The target was an AsnC family transcriptional regulator from Actinomycetes.

Target sequence: MLDDLDYRLIALLRSNSRTPVAVLARELGINRSTVTSRIDRLVDTGVIEGFTIRVSSDLEQDSVQGVMLVATDTRRNHDIVHEIRGYPEIEQFHSTTGTWDLVIQLRCRNLSDFDLVLERIRALPGVNSTQTSLLFSSLRTA

Starting minibinder sequence: QRIRFRRDPDGLFTVTFQYPRANGGEDTLTITARDNIEDLRRLLEFPKLTPEARREIEERIAALQ

Predicted starting complex, target first:
Amino acid sequence: MLDDLDYRLIALLRSNSRTPVAVLARELGINRSTVTSRIDRLVDTGVIEGFTIRVSSDLEQDSVQGVMLVATDTRRNHDIVHEIRGYPEIEQFHSTTGTWDLVIQLRCRNLSDFDLVLERIRALPGVNSTQTSLLFSSLRTA
Amino acid sequence: QRIRFRRDPDGLFTVTFQYPRANGGEDTLTITARDNIEDLRRLLEFPKLTPEARREIEERIAALQ
């Protein structure tokens, strides 16, 4: 169960996850060891699922993005989801209904890496069809 | 296996790859680039281009120069 300090700590980390522990402690009115133990608990219990970075569009100028639709064998869907959850090229994925079972958002450094991850997903047992749309990052709308 | 090209009035160049599966399913990939030399040269880096598809892209680059 999250208390008021946990929510405030999460809010500070959402604003800047690089905020020093000393600053977090001062802002929250608690000692540093309490901040550290609370962050550790939030991570260990899965309340904090992870930390990420946002990079400038200039740094990602050559990256490629795509959306991949995947039709799966229903019996294999769970195994497929479990496998792809760990792929660094996948920004997000969602289960869906209808003709397609998964919608996967991909980001890769280049077309070669994109091809490799597509082949890897296509080769998973239970993947029956895929439909992928890939755009160079320079084509994104704001 | 099929590769198709399309030039869009909005200044886009689209390549579609279709790979039928033995089970009746299909894998498709559509790559959309700007119809300009910079993006078309990046497209040439795609490892699964056939010699014919490579020539089509190279001819478009030459036409834009």

All structures below were computed, and every effect on binding is a prediction drawn from them rather than a measurement.

## Variant 1

L12Y/R42I ranked far lower than the starting binder, which remained the working design. In binder helix 1, R42 had hydrogen-bonded to the backbone of target D62 and S63. Isoleucine kept the contact with target F136 but could not donate those bonds, and binder T32 also lost its backbone pairing with target L134. Position 12, in strand 2, was peripheral with either residue, making R42I the likelier cause.

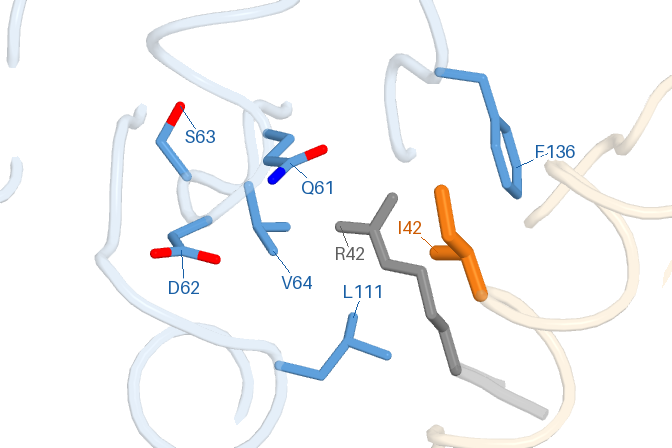
R42I near target D62, S63 and F136, with the old side chain gray, the new one orange and target residues blue. Throughout, dashed lines are the polar contacts of just the one model drawn; the text goes by what most predictions agree on, which may be fewer bonds.

## Variant 2

Predicted affinity was lower for L29E/E38Y. L29, in binder strand 3, had rested against target L118 and T132. Glutamate formed a salt bridge with target R122 but lay near the like-charged target D115. Placing a charge at this partly nonpolar site may have outweighed both that bridge and a new hydrogen bond from binder Y38 to target Q61.

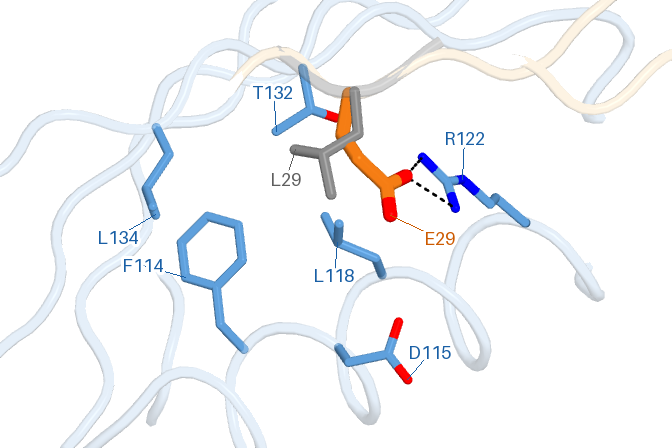
L29E among target D115, L118, R122 and T132.

## Variant 3

I31V/D39L was predicted to diminish binding sharply. Both replacements added nonpolar contacts, V31 in strand 3 with target F136 and L39 in helix 1 with target L139. However, binder L29 left target L118, and binder T32 lost its backbone pairing with target L134, suggesting that the strand was less well seated.

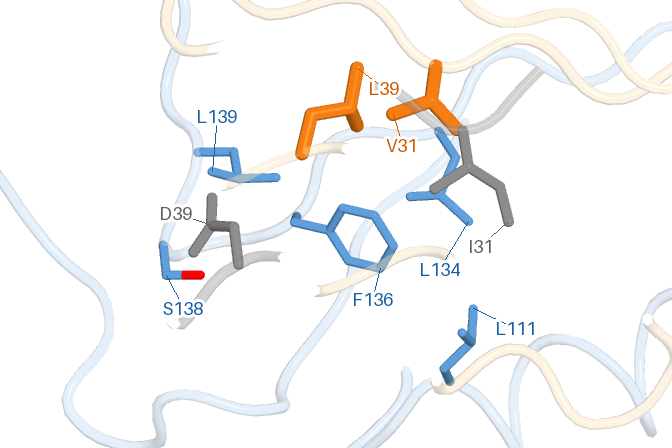
I31V/D39L beside target L134, F136 and L139.

## Variant 4

E45Q/P47F ranked lower. Binder loop residue P47 had lain against target S112 and D115, whereas phenylalanine reached target L111, L134 and F136. Its neighbors F46 and K48 lost their packing against target D115, so the larger ring may have displaced the loop. Binder position 45 made little contact in either form.

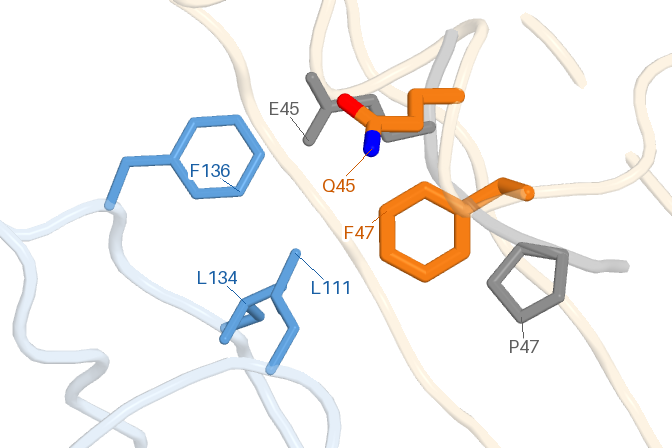
E45Q/P47F with target L111, L134 and F136, the old binder overlaid on the new pose.

## Variant 5

T32Y/E45N was predicted to boost binding and became the working design. In strand 3, Y32 preserved the backbone pairing with target L134 and lay against target S133 and L135, giving up L139. Binder I31 gained contact with target F136, and binder R34 a hydrogen bond to target S138. Since N45 only grazed the target, the broad tyrosine ring plausibly helped, although neither replacement was tested alone.

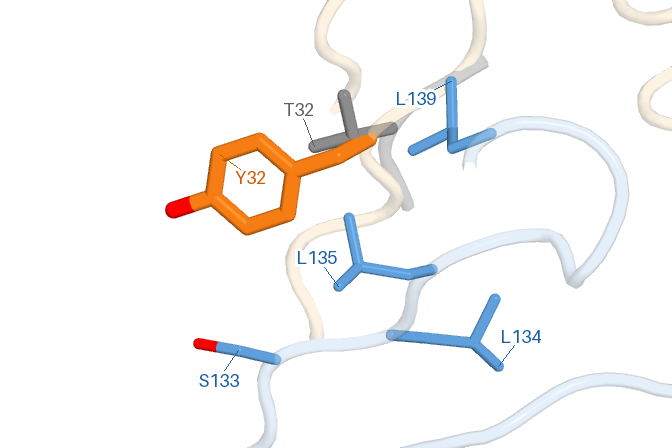
T32Y alongside target S133, L134, L135 and L139.

## Variant 6

With D39E/F46L, predicted affinity was much lower. Binder E39 retained the aspartate's contacts with target F136 and S138. In the loop, L46 still touched target L111 but no longer reached target D115, and binder P47 lost target S112. Leucine may have been too small to stand in for the ring, though a cost from the longer acid could not be excluded.

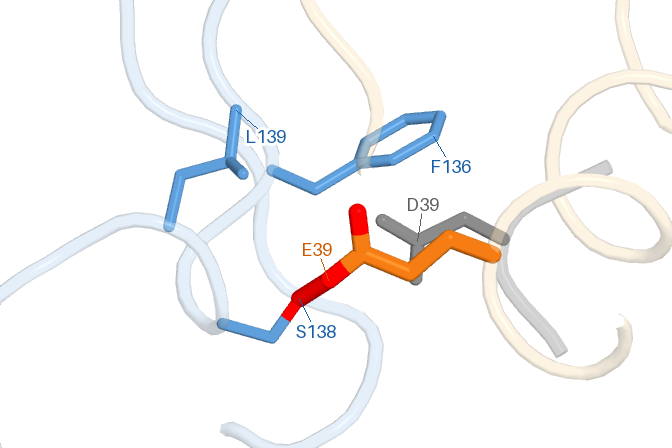
D39E near target F136, S138 and L139.

## Variant 7

L29A/F46N ranked far lower. The binder could not be placed reliably, so no new contacts could be read. The replacements removed nonpolar bulk that had covered target L118 and T132 from strand 3 and target L111 from the loop, probably weakening both anchors.

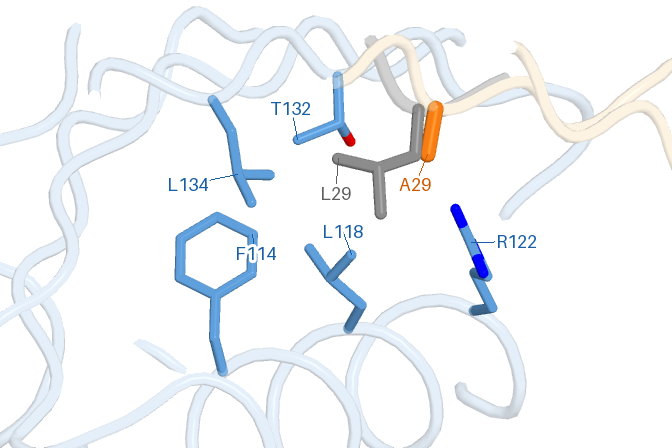
L29A with target L118, T132 and L134.

## Variant 8

Y32T/R42V was expected to reduce affinity greatly. Back at threonine, binder position 32 lost its contacts with target S133, L134 and L135. Binder V42 touched target F136 but lacked arginine's hydrogen bonds to the backbone of target Q61, D62 and S63. As in variant 1, a branched nonpolar residue seemed a poor substitute for R42, though the reversion may also have contributed.

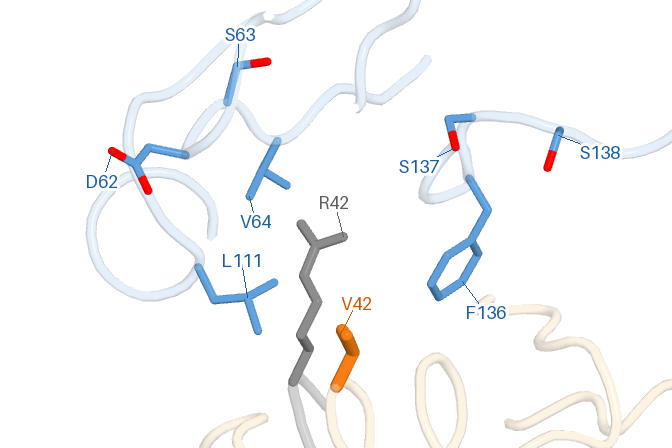
R42V beside target D62, S63 and F136.

## Variant 9

Predicted affinity was far lower after D39A/K48S. Binder loop residue K48 had formed salt bridges with target D115 and E119, whereas the short, neutral serine only hydrogen-bonded to D115. In helix 1, A39 lost the hydrogen bond to target S138 and scarcely reached target F136. Either loss could have mattered.

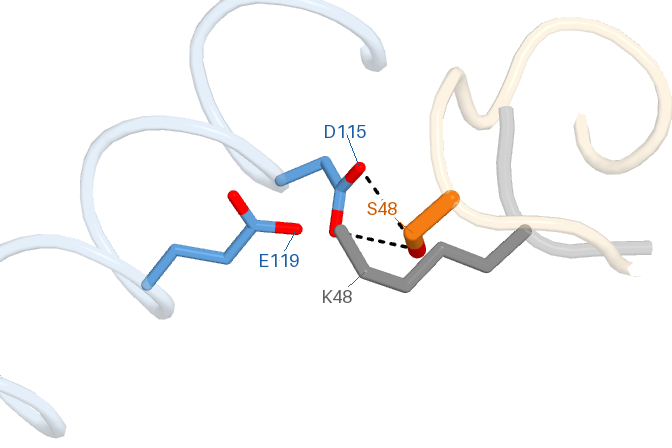
K48S facing target D115 and E119.

## Variant 10

D27E/K48R was predicted to diminish binding. In strand 3, E27 traded hydrogen bonds with target T130 for a salt bridge with target R122. Binder R48 kept the bridges to target D115 and E119 but approached the positive R122. With both charges conserved, side-chain length and shape appeared to matter.

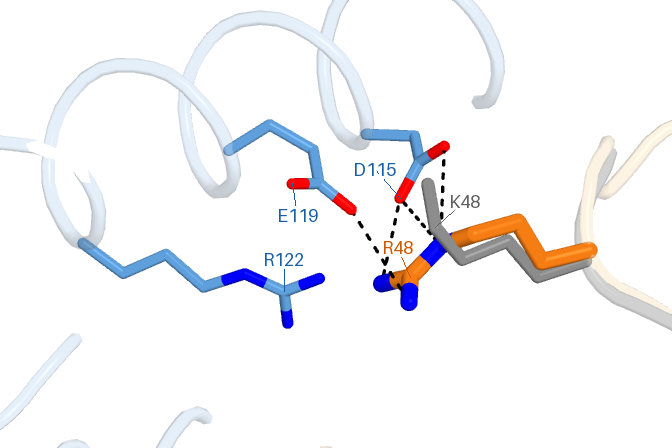
K48R among target D115, E119 and R122.

## Variant 11

R21Q/T30V ranked much lower, and modeling gave no dependable binding arrangement. R21, in binder strand 2, had hydrogen-bonded to the backbone of target R122, V127 and N128, a network that the shorter glutamine was unlikely to reproduce. Binder T30 had paired with target T132 and L134 through its backbone, which valine could in principle also do, so R21Q was the more probable cause.

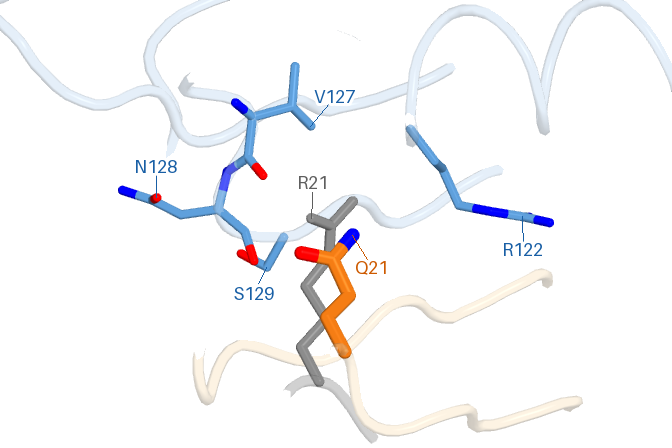
R21Q near target R122, V127 and N128.

## Variant 12

N23Q/T28H was expected to reduce affinity. In strand 3, H28 kept the backbone pairing with target T130 and T132 and added contact with target Q131. Binder loop position 23 lost only a marginal contact with target N128. These changes did not explain the result.

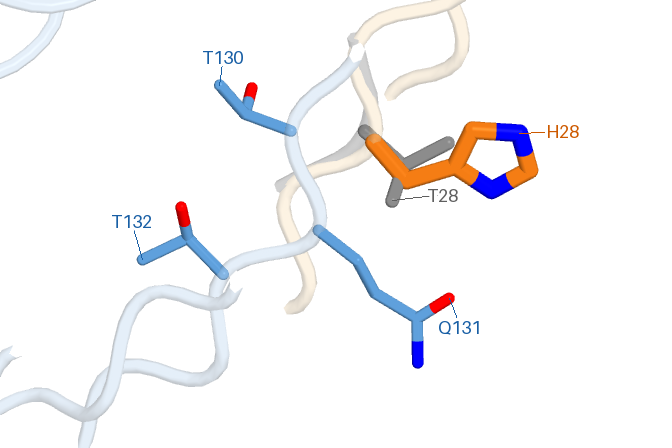
T28H alongside target T130, Q131 and T132.

## Variant 13

For R21E/E26T, predicted affinity was far lower. Glutamate at binder position 21 could not donate arginine's hydrogen bonds to the target backbone. In strand 3, T26 lost the backbone bonds that E26 had made with target S129 and T130. Together, the replacements appeared to loosen this end of the strand pairing.

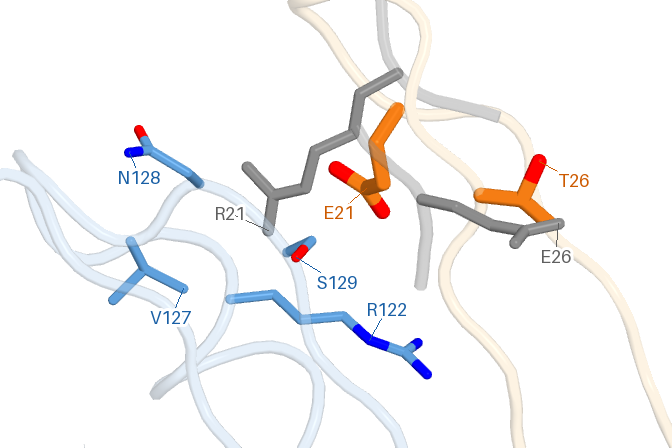
R21E/E26T with target R122, V127, N128 and S129.

## Variant 14

E26Q/Y32N ranked lower. Both strand 3 positions kept their backbone hydrogen bonds, but the small, polar N32 no longer covered target S133 and L135. This supported a role for the tyrosine ring, although the charge removed at binder position 26 may also have counted.

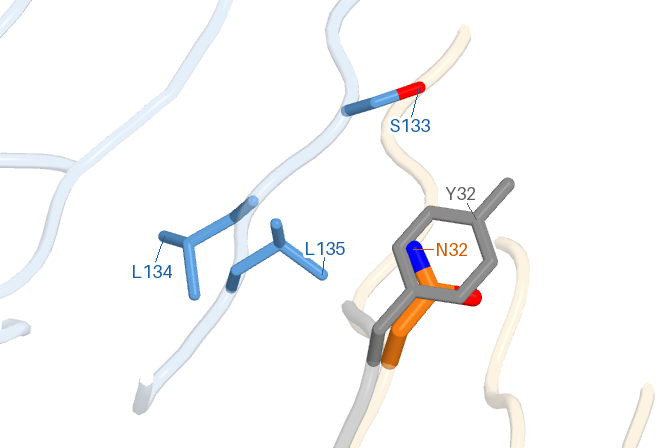
Y32N beside target S133, L134 and L135.

## Variant 15

R21K/P47V was predicted to diminish binding. Binder K21 still hydrogen-bonded to the target backbone at R122, but not at V127 or N128, suggesting that positive charge alone could not replace arginine's branched donor group. In the loop, V47 lost target S112 and only brushed target D115, another possible cost.

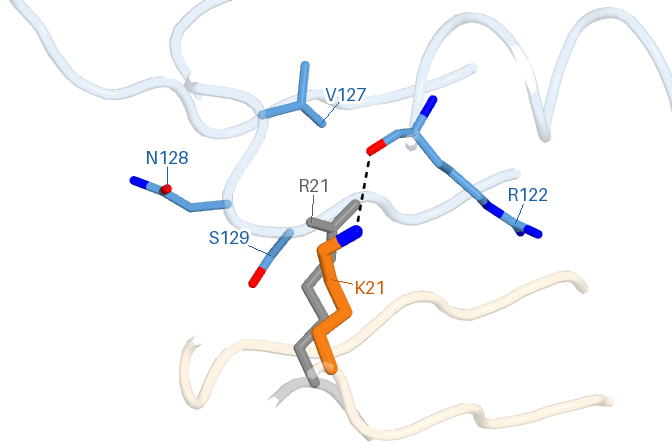
R21K near target R122, V127 and N128.

## Variant 16

T28I/A33L was expected to enhance affinity and became the working design. In strand 3, I28 kept its backbone pairing and added contact with target Q131, while L33 presented a larger nonpolar side chain to target F136. Binder Y32 gained backbone pairing with F136, although binder R34 lost its bond to target S138. H28 had also reached Q131 in a lower-ranking variant, so fuller packing and pairing around F136 seemed the better explanation, but neither replacement was isolated.

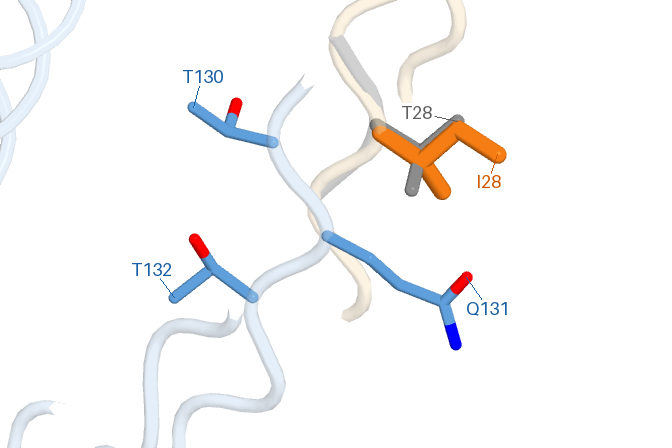
T28I alongside target T130, Q131 and T132.

## Variant 17

R21V/L29Y ranked far lower, and the binder's placement became uncertain. Valine could not supply R21's hydrogen bonds to the target backbone, and tyrosine may have been too bulky for the site that binder L29 had occupied against target L118 and T132.

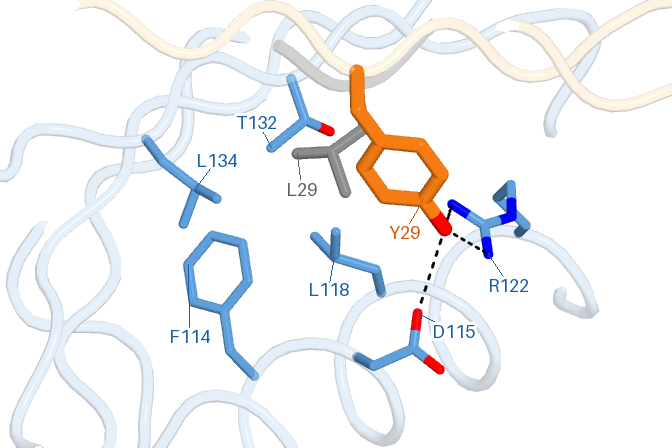
L29Y among target F114, L118 and T132.

## Final design

The best design was variant 16, which carried T28I/T32Y/A33L/E45N and ranked higher than the starting binder, with a confidently modeled interface.

Final sequence: QRIRFRRDPDGLFTVTFQYPRANGGEDILTIYLRDNIEDLRRLLNFPKLTPEARREIEERIAALQ

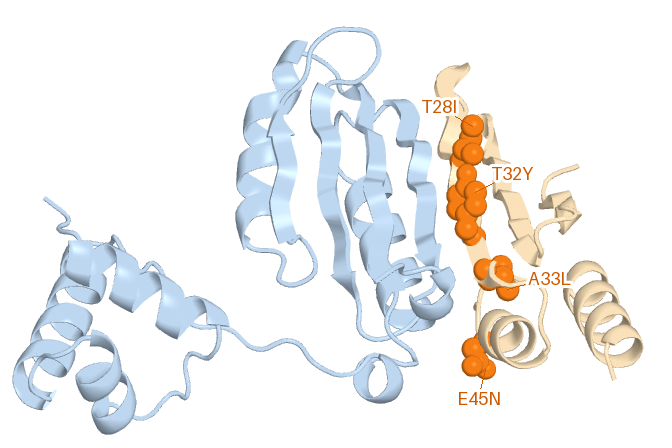
The final complex, with the target pale blue, the binder pale orange and side chains that differ from the start as orange spheres.

The predictions favored a binder whose strand 3 paired, backbone to backbone, with the target from T130 to F136. Along it, they favored leucine at 29 against target L118, tyrosine at 32 over target S133, and nonpolar residues at 28 and 33 against target Q131 and F136. Around the strand, the preferred binder residues were arginines at 21 and 42 to bond with the target backbone, aspartate at 39 beside target S138, F46 and P47 against the target helix, and lysine at 48 to bridge target D115 and E119.

Because replacements came in pairs, each of these preferences remained an inference. The predictions disfavored variants that replaced either arginine, put a charged, small or aromatic residue at binder position 29, or altered the binder loop at 46–48, even conservatively. New side-chain contacts did not appear to compensate for lost strand pairing.